# Tuning a nanobody against a DUF3168 protein

The target is a DUF3168 domain-containing protein, with this sequence: MLLSEVREYLKTKIECPQWYIGKIDATKEQCIGIYSIRGPRNHIALGGLENTSYSTKAISILVHWGKNANIAEQKAQEVFNVLFGQDAVIGGKRVIDFKMITTEPIGVGTDKNNIYEYVIEVNIIHER

The starting binder is a nanobody: EVQLVESGGGLVQAGGSLRLSCVASGIDFDSYFMAWYRQPPGNERDWVATIVYDRENYADSVKGRFTVSRDNAKNTLYLQMNSLEPEDTATYYCWDYYRNIWGQGTLVTVSS

Co-folded model of the target and the binder:
Amino acid sequence: MLLSEVREYLKTKIECPQWYIGKIDATKEQCIGIYSIRGPRNHIALGGLENTSYSTKAISILVHWGKNANIAEQKAQEVFNVLFGQDAVIGGKRVIDFKMITTEPIGVGTDKNNIYEYVIEVNIIHER
Amino acid sequence: EVQLVESGGGLVQAGGSLRLSCVASGIDFDSYFMAWYRQPPGNERDWVATIVYDRENYADSVKGRFTVSRDNAKNTLYLQMNSLEPEDTATYYCWDYYRNIWGQGTLVTVSS
Repeated sequence: MLLSEVREYLKTKIECPQWYIGKIDATKEQCIGIYSIRGPRNHIALGGLENTSYSTKAISILVHWGKNANIAEQKAQEVFNVLFGQDAVIGGKRVIDFKMITTEPIGVGTDKNNIYEYVIEVNIIHER
Repeated sequence: EVQLVESGGGLVQAGGSLRLSCVASGIDFDSYFMAWYRQPPGNERDWVATIVYDRENYADSVKGRFTVSRDNAKNTLYLQMNSLEPEDTATYYCWDYYRNIWGQGTLVTVSS
């Protein structure tokens, strides 16, 4: 499953001026970045891919959303809610579960331009 | 397993600079979400700065003075501290969010 396929799915659910993969342009006041997570989540399928009908795509979603704390938190919660407990087809593959790693968006503070940022981590369990 | 080791602390005069390092060691190191915290003498541990992917976030008290950075080829997290003030005196810790592990800390003392 590609990050670009995840982006296209999220664009159908979330209004956002600009989307990025693997980084963001922090000069924008409002944007969302999508990142691949590595490590144990990316290694779950060693040998196991041959033995299961499902794979896991581990991602992080970075919500970069203006200078108002309440508006930024609400947007991050919106993004969380379009994943948690939802059915989806992404890149032509059925999503079995959005396994949320955190129970809510993680506020990471503000950047050097005082823009609020949130992180949402999810394992997308999907058909091969 | 992964271990975090901080270094670069010491005694510095107000207005001075220090660069802290946090070297991650282990067989399977990947740390995309890391942070610096500090614990002033006799106080609670306070958040200082976070690096997550290409994003850096800072406590208001250190914005414009401190810079967090990472060199993935060296498995090292840095904290460049400029314009140091006596209030910056603390033991500084690095933290790996993904593994929920801490280093042992490095003491920074800023004299007037």

The site spans target strands carrying Y35, S60, L62, I106, V108 to D111, E117, V119 and E121, with loop residues including K23, I24 and I37 to R41. All structures and binding effects here are computed, and none is measured.

Numbering is sequential along each chain, not by an antibody scheme. Each step mutates the incumbent, the best binder so far, and is compared with it.

## 1. Y32S + D54S

Binder Y32, in CDR1, touches target I37 and hydrogen-bonds to R41 and E121. Binder D54, in CDR2, touches target K23 and hydrogen-bonds to Y35 and the I24 backbone. Before we order Y32S + D54S, does it hurt predicted binding?

Yes, severely. No reliable complex emerges. Serine may be too short at either position, and this pair cannot say which.

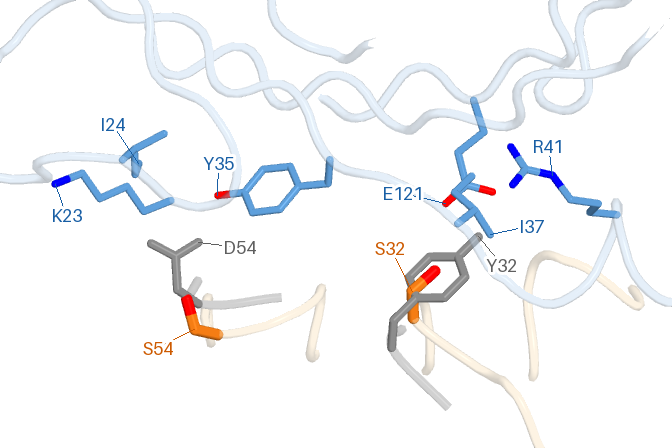
Y32S + D54S near target K23, I24, Y35, I37, R41 and E121, with old side chains gray, new ones orange and target residues blue. Each close-up shows one of several predicted models, with close polar atoms joined by dashes; the text goes by what most predictions agree on, which may be fewer bonds.

## 2. D28E + Y32S

Binder D28, in CDR1, has no lasting target contact, while Y32 reaches target I37, R41 and E121. Were the binder to carry D28E + Y32S, how would it fare?

Likely on par, so the incumbent stays. Neither new residue holds a contact, but binder Y98 leaves target R41 and hydrogen-bonds to E121, perhaps covering for the lost tyrosine. This casts suspicion on D54S in step 1.

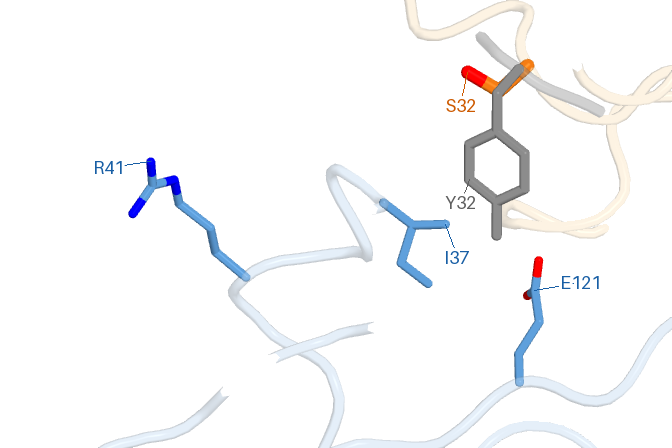
Y32S beside target I37, R41 and E121.

## 3. D30N + N57D

Binder D30, in CDR1, touches target R38. Binder N57, in CDR2, lies along target V108 to T110, hydrogen-bonding to the T110 backbone and E117. Where does D30N + N57D stand in predicted binding?

Far behind, with no dependable pose. Aspartate at 57 would lose the amide's hydrogen-bond donor and face negative target E117, though D30N may contribute.

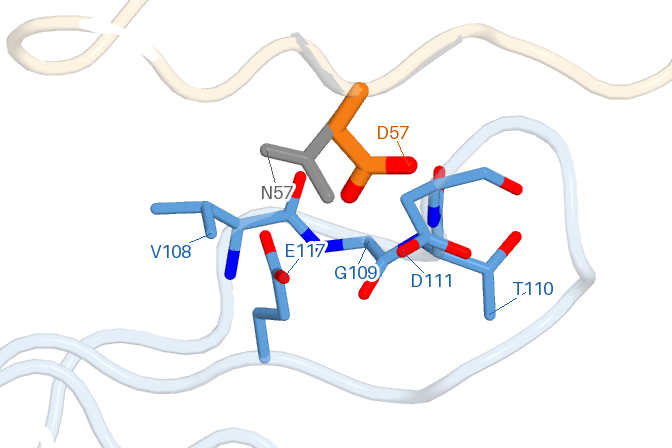
N57D laid onto the earlier pose, near target V108 to D111 and E117.

## 4. Y97V

Binder Y97, in CDR3, rests against target I106. Is Y97V expected to hurt binding?

Yes, binding is predicted to suffer. Valine only grazes target I106, and binder D54, N57 and Y98 each lose some packing. It is probably too short to support this edge of the interface.

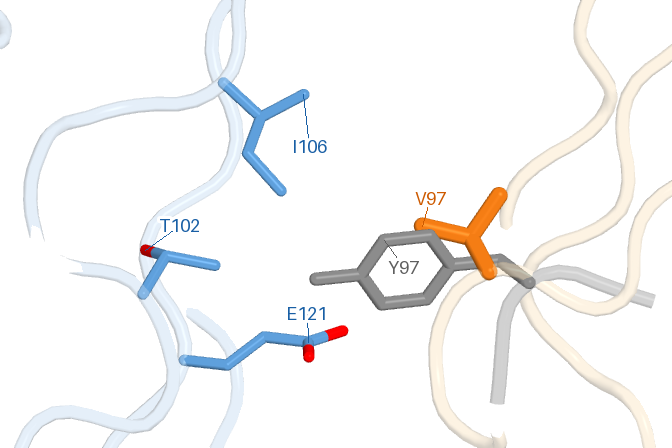
Y97V beside target T102, I106 and E121.

## 5. N57F

Binder N57 hydrogen-bonds to target E117 and the T110 backbone. How would the binder fare with N57F?

Likely far worse, as the modelled complex becomes unreliable. Phenylalanine can make neither bond, and its ring probably crowds the target strand.

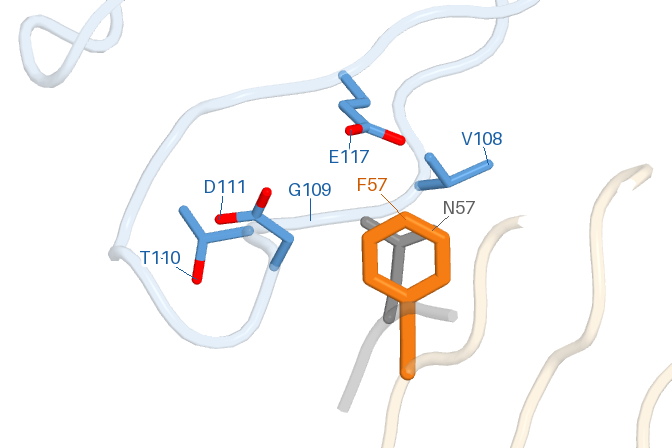
N57F near target V108 to D111 and E117.

## 6. R55L

Binder R55, in CDR2, lies against target I24 and L62 and forms salt bridges with D111 and E117. Can you place R55L relative to the incumbent?

Far behind in predicted binding, without a trustworthy pose. Leucine offers a hydrophobic surface but presumably leaves both target acids without their partner.

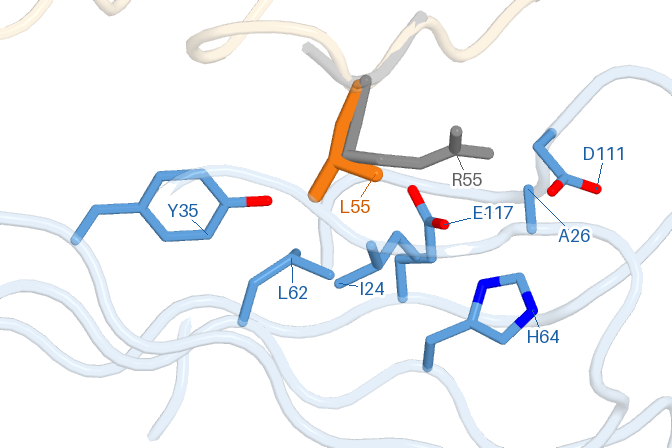
R55L laid onto the earlier pose, near target I24, L62, D111 and E117.

## 7. R55D

Binder R55 pairs its positive charge with target D111 and E117. Before R55D goes on the order sheet, does it harm predicted binding?

Yes, greatly, and no convincing complex forms. Aspartate shortens the side chain and brings negative charge toward two acids, which probably repel it.

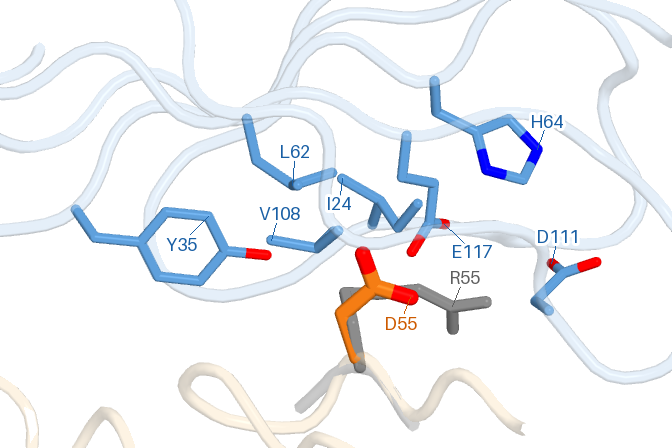
R55D laid onto the earlier pose, near target I24, L62, D111 and E117.

## 8. N57Q

Binder N57 sits along target V108 to T110, its amide bonded to E117. Suppose N57Q keeps the amide and adds one carbon: how does it do?

Likely far worse, with no settled binding mode. The extra length probably moves the amide past its partners, suggesting that geometry matters here as well as polarity.

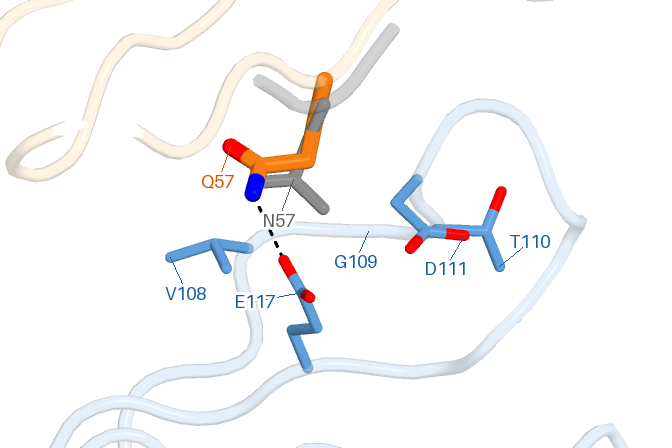
N57Q near target V108 to D111 and E117.

## 9. F33L + N57K

Binder F33, in CDR1, covers target I106 and V108, and N57 bonds to target T110 and E117. Where would you put F33L + N57K?

Far behind in the prediction, which finds no reliable pose. Lysine complements target E117 in charge but may be too long, like glutamine. The smaller leucine at 33 could also cost packing.

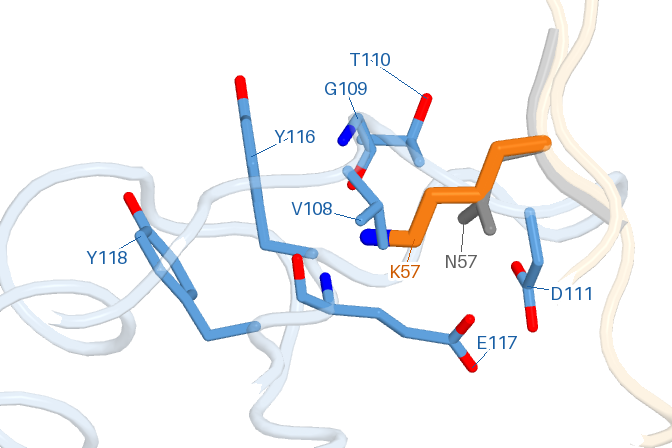
N57K laid onto the earlier pose, near target V108 to D111 and E117.

## 10. D54N + Y58S

Binder D54 engages target K23, I24 and Y35, while Y58, also in CDR2, shares a backbone hydrogen bond with target T110. Should we expect D54N + Y58S to hurt?

Yes, predicted binding weakens. N54 keeps no lasting contact and S58 only brushes target T110. Binder K63 gains a bond to the T110 backbone but loses one to target N114. CDR2 seems to loosen, through either mutation or both.

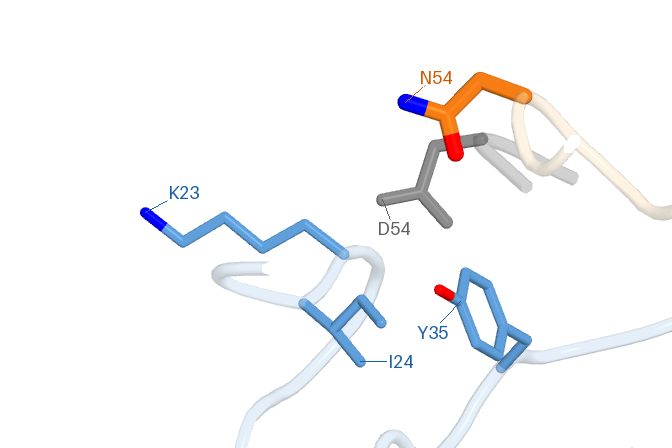
D54N beside target K23, I24 and Y35.

## 11. V52Y + D54Y

Binder V52, in CDR2, touches target V119, and D54 bonds to target I24 and Y35. What would V52Y + D54Y do to binding?

Likely make it far worse, and the model finds no credible complex. Two large rings may overfill the space, and the aspartate's bonds are probably lost too.

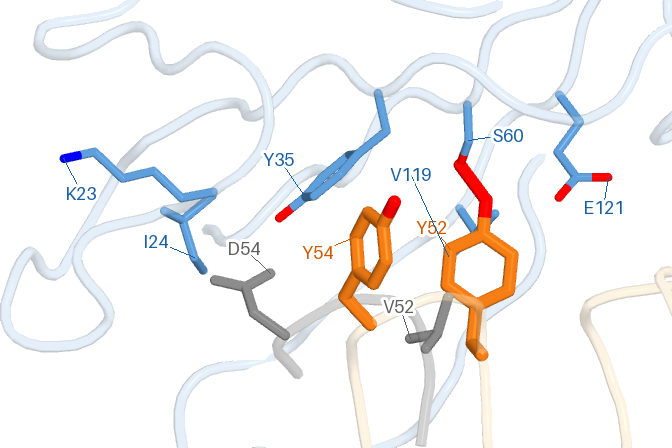
V52Y + D54Y near target K23, I24, Y35 and V119.

## 12. R55H + E56A

Binder R55 bridges target D111 and E117, while neighbouring E56 only skims target T110 to K112. Where does R55H + E56A stand?

Far behind in predicted binding, with no dependable pose. Histidine, short and mostly uncharged, is the likelier cause given steps 6 and 7, though E56A is untested alone.

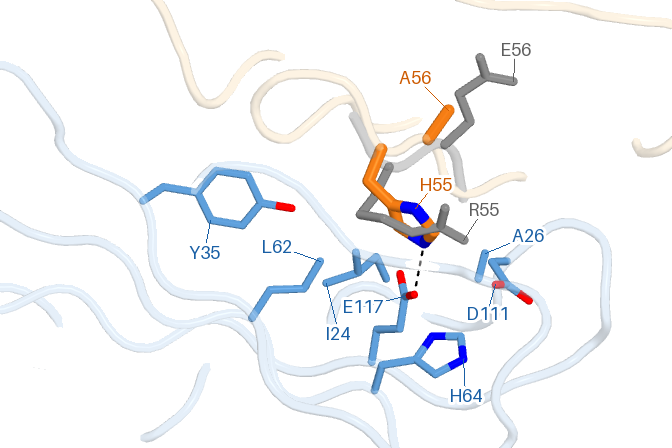
R55H + E56A near target I24, L62, D111 and E117.

## 13. R55K + Y97W

Binder R55 pairs with target D111 and E117, and Y97 rests on target I106. If we order R55K + Y97W, is binding predicted to suffer?

Yes, badly, and the pose becomes unreliable. Lysine keeps the charge but lacks arginine's broad tip, which may be needed to span two acids. The bulkier tryptophan could also be responsible.

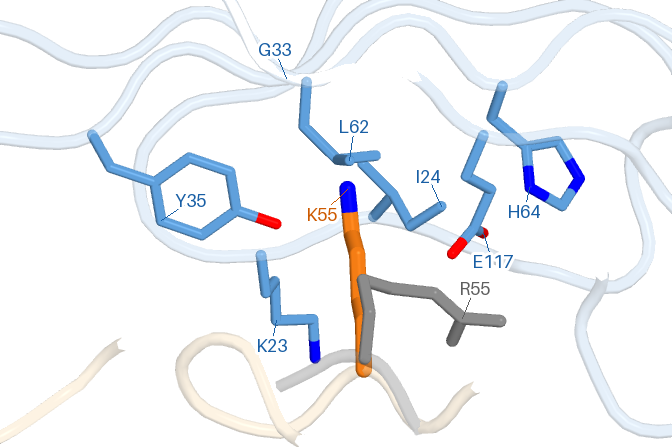
R55K laid onto the earlier pose, near target I24, Y35, L62 and E117.

## 14. Y53F

Binder Y53, in CDR2, touches target Y35 and S60 and hydrogen-bonds to S60. Were the binder to carry Y53F, how would it fare?

Likely better, and it becomes the incumbent. F53 keeps target Y35 and S60 and adds I37, while binder Y98 loses target R41. The hydroxyl's bond may not have repaid the cost of burying it, and the plain ring seems to suit this largely hydrophobic spot.

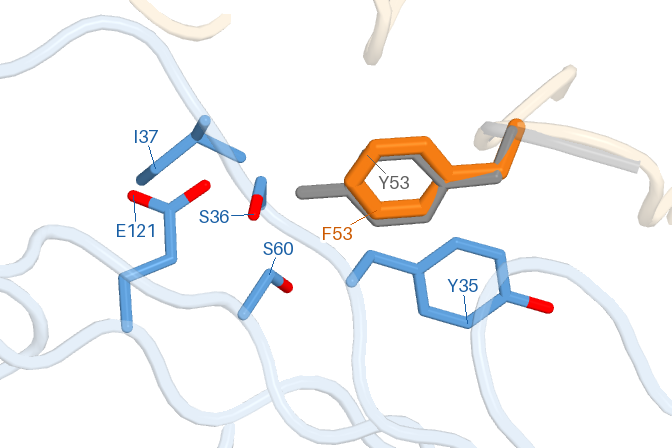
Y53F beside target Y35, I37 and S60.

## 15. Y32D

With Y53F in place, binder Y32 touches target I37 and bonds to E121. Where does Y32D stand against this incumbent?

Level in predicted binding, so it is not kept. D32 forms a salt bridge with target R38, while binder F53 loses target I37. The new charge pair may roughly offset the lost contacts.

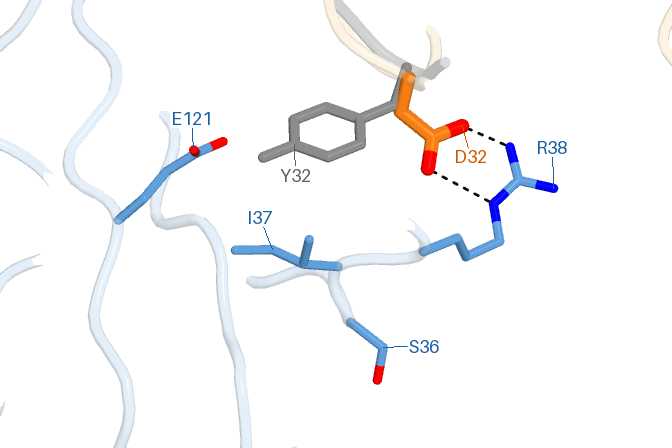
Y32D beside target I37, R38 and E121.

## 16. Y32L

Binder Y32 offers target I37 a ring and E121 a hydroxyl. Does Y32L hurt predicted binding?

Yes, it does. Leucine scarcely reaches target I37, although binder V52 gains contact with target V119. Since serine and aspartate are tolerated, this position near charged residues may prefer a polar group.

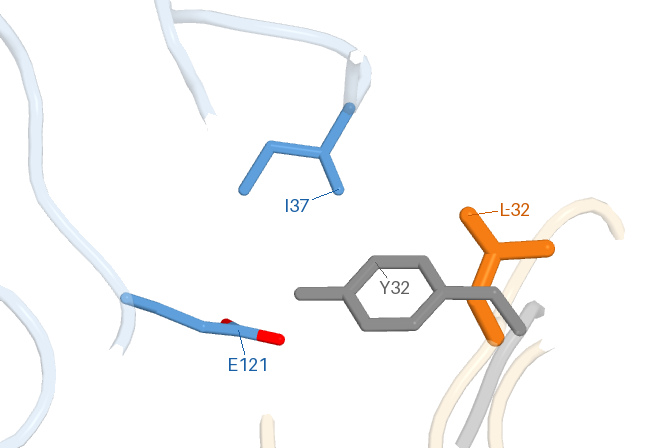
Y32L beside target I37 and E121.

## 17. Y97L

In the incumbent, binder Y97 only lightly touches target T102, I106 and E121. How would Y97L fare?

Likely far worse. L97 settles against target T102 and E121, and binder W47 and Y98 gain contacts. However, binder Y32 loses its bond to target E121, F33 loses target I106, and F53 loses target I37. As with valine, removing the tyrosine seems to disturb other residues' contacts.

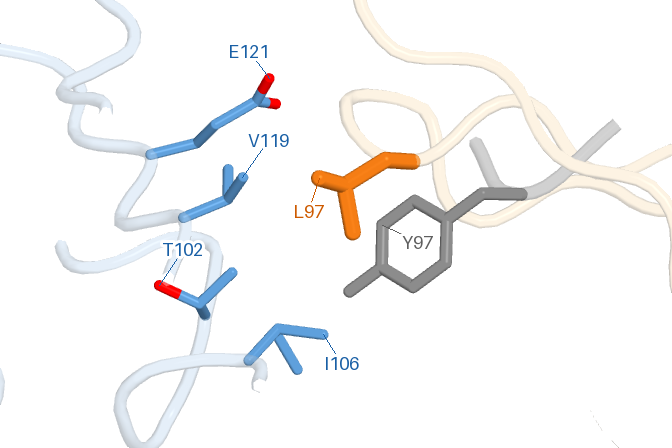
Y97L beside target T102, I106, V119 and E121.

## 18. F33W + R99N

Binder F33 covers target I106 and V108, and binder R99, in CDR3, sits near the like charge of target R38. Where does F33W + R99N stand?

Ahead in predicted binding, so both mutations are kept. W33 extends the contact to target V119 and E121, and N99 just brushes target R41. Target R38 trades a salt bridge with binder D30 for a hydrogen bond to the binder's D28 backbone. Broader packing and relieved repulsion are both plausible, and neither mutation is tested alone.

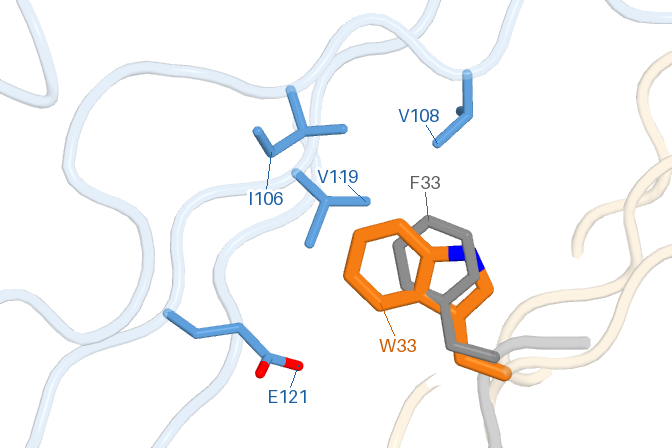
F33W beside target I106, V108, V119 and E121.

## What this target wants

The best design carries F33W + Y53F + R99N, and is predicted to bind far better than the start, with a confidently modelled interface.

Its sequence is: EVQLVESGGGLVQAGGSLRLSCVASGIDFDSYWMAWYRQPPGNERDWVATIVFDRENYADSVKGRFTVSRDNAKNTLYLQMNSLEPEDTATYYCWDYYNNIWGQGTLVTVSS

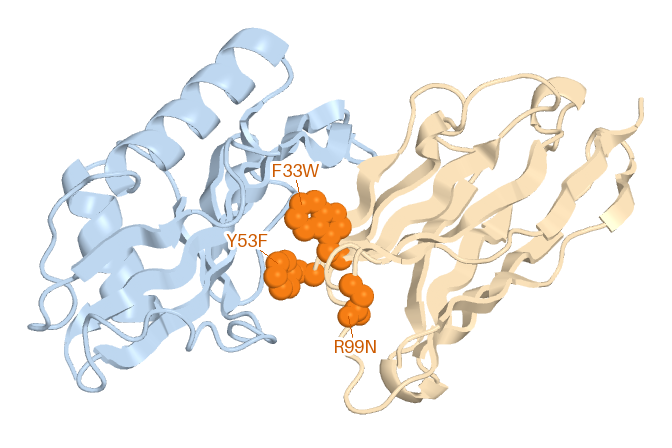
The final complex, with the target pale blue, the binder pale orange and side chains that differ from the start as orange spheres.

The predictions favor a precise polar core in CDR2. Keep binder R55 between target D111 and E117, and binder N57 against target T110 and E117. Every variant altering either fares far worse. Binder D54, bonded to target I24 and Y35, also looks worth keeping, though it is only ever changed in pairs.

Around that core they favor aromatic rings: phenylalanine at binder 53 against target Y35 and I37, and tyrosine at binder 97, which ends up bonded to target E121. Tryptophan at binder 33, over target I106, V108 and V119, is favored together with a neutral residue at binder 99, near target R38. Binder 32 accepts tyrosine, serine or aspartate.

The predictions argue against leucine at binder 32, valine or leucine at 97, loss of the positive charge at 55, and even one extra carbon at 57.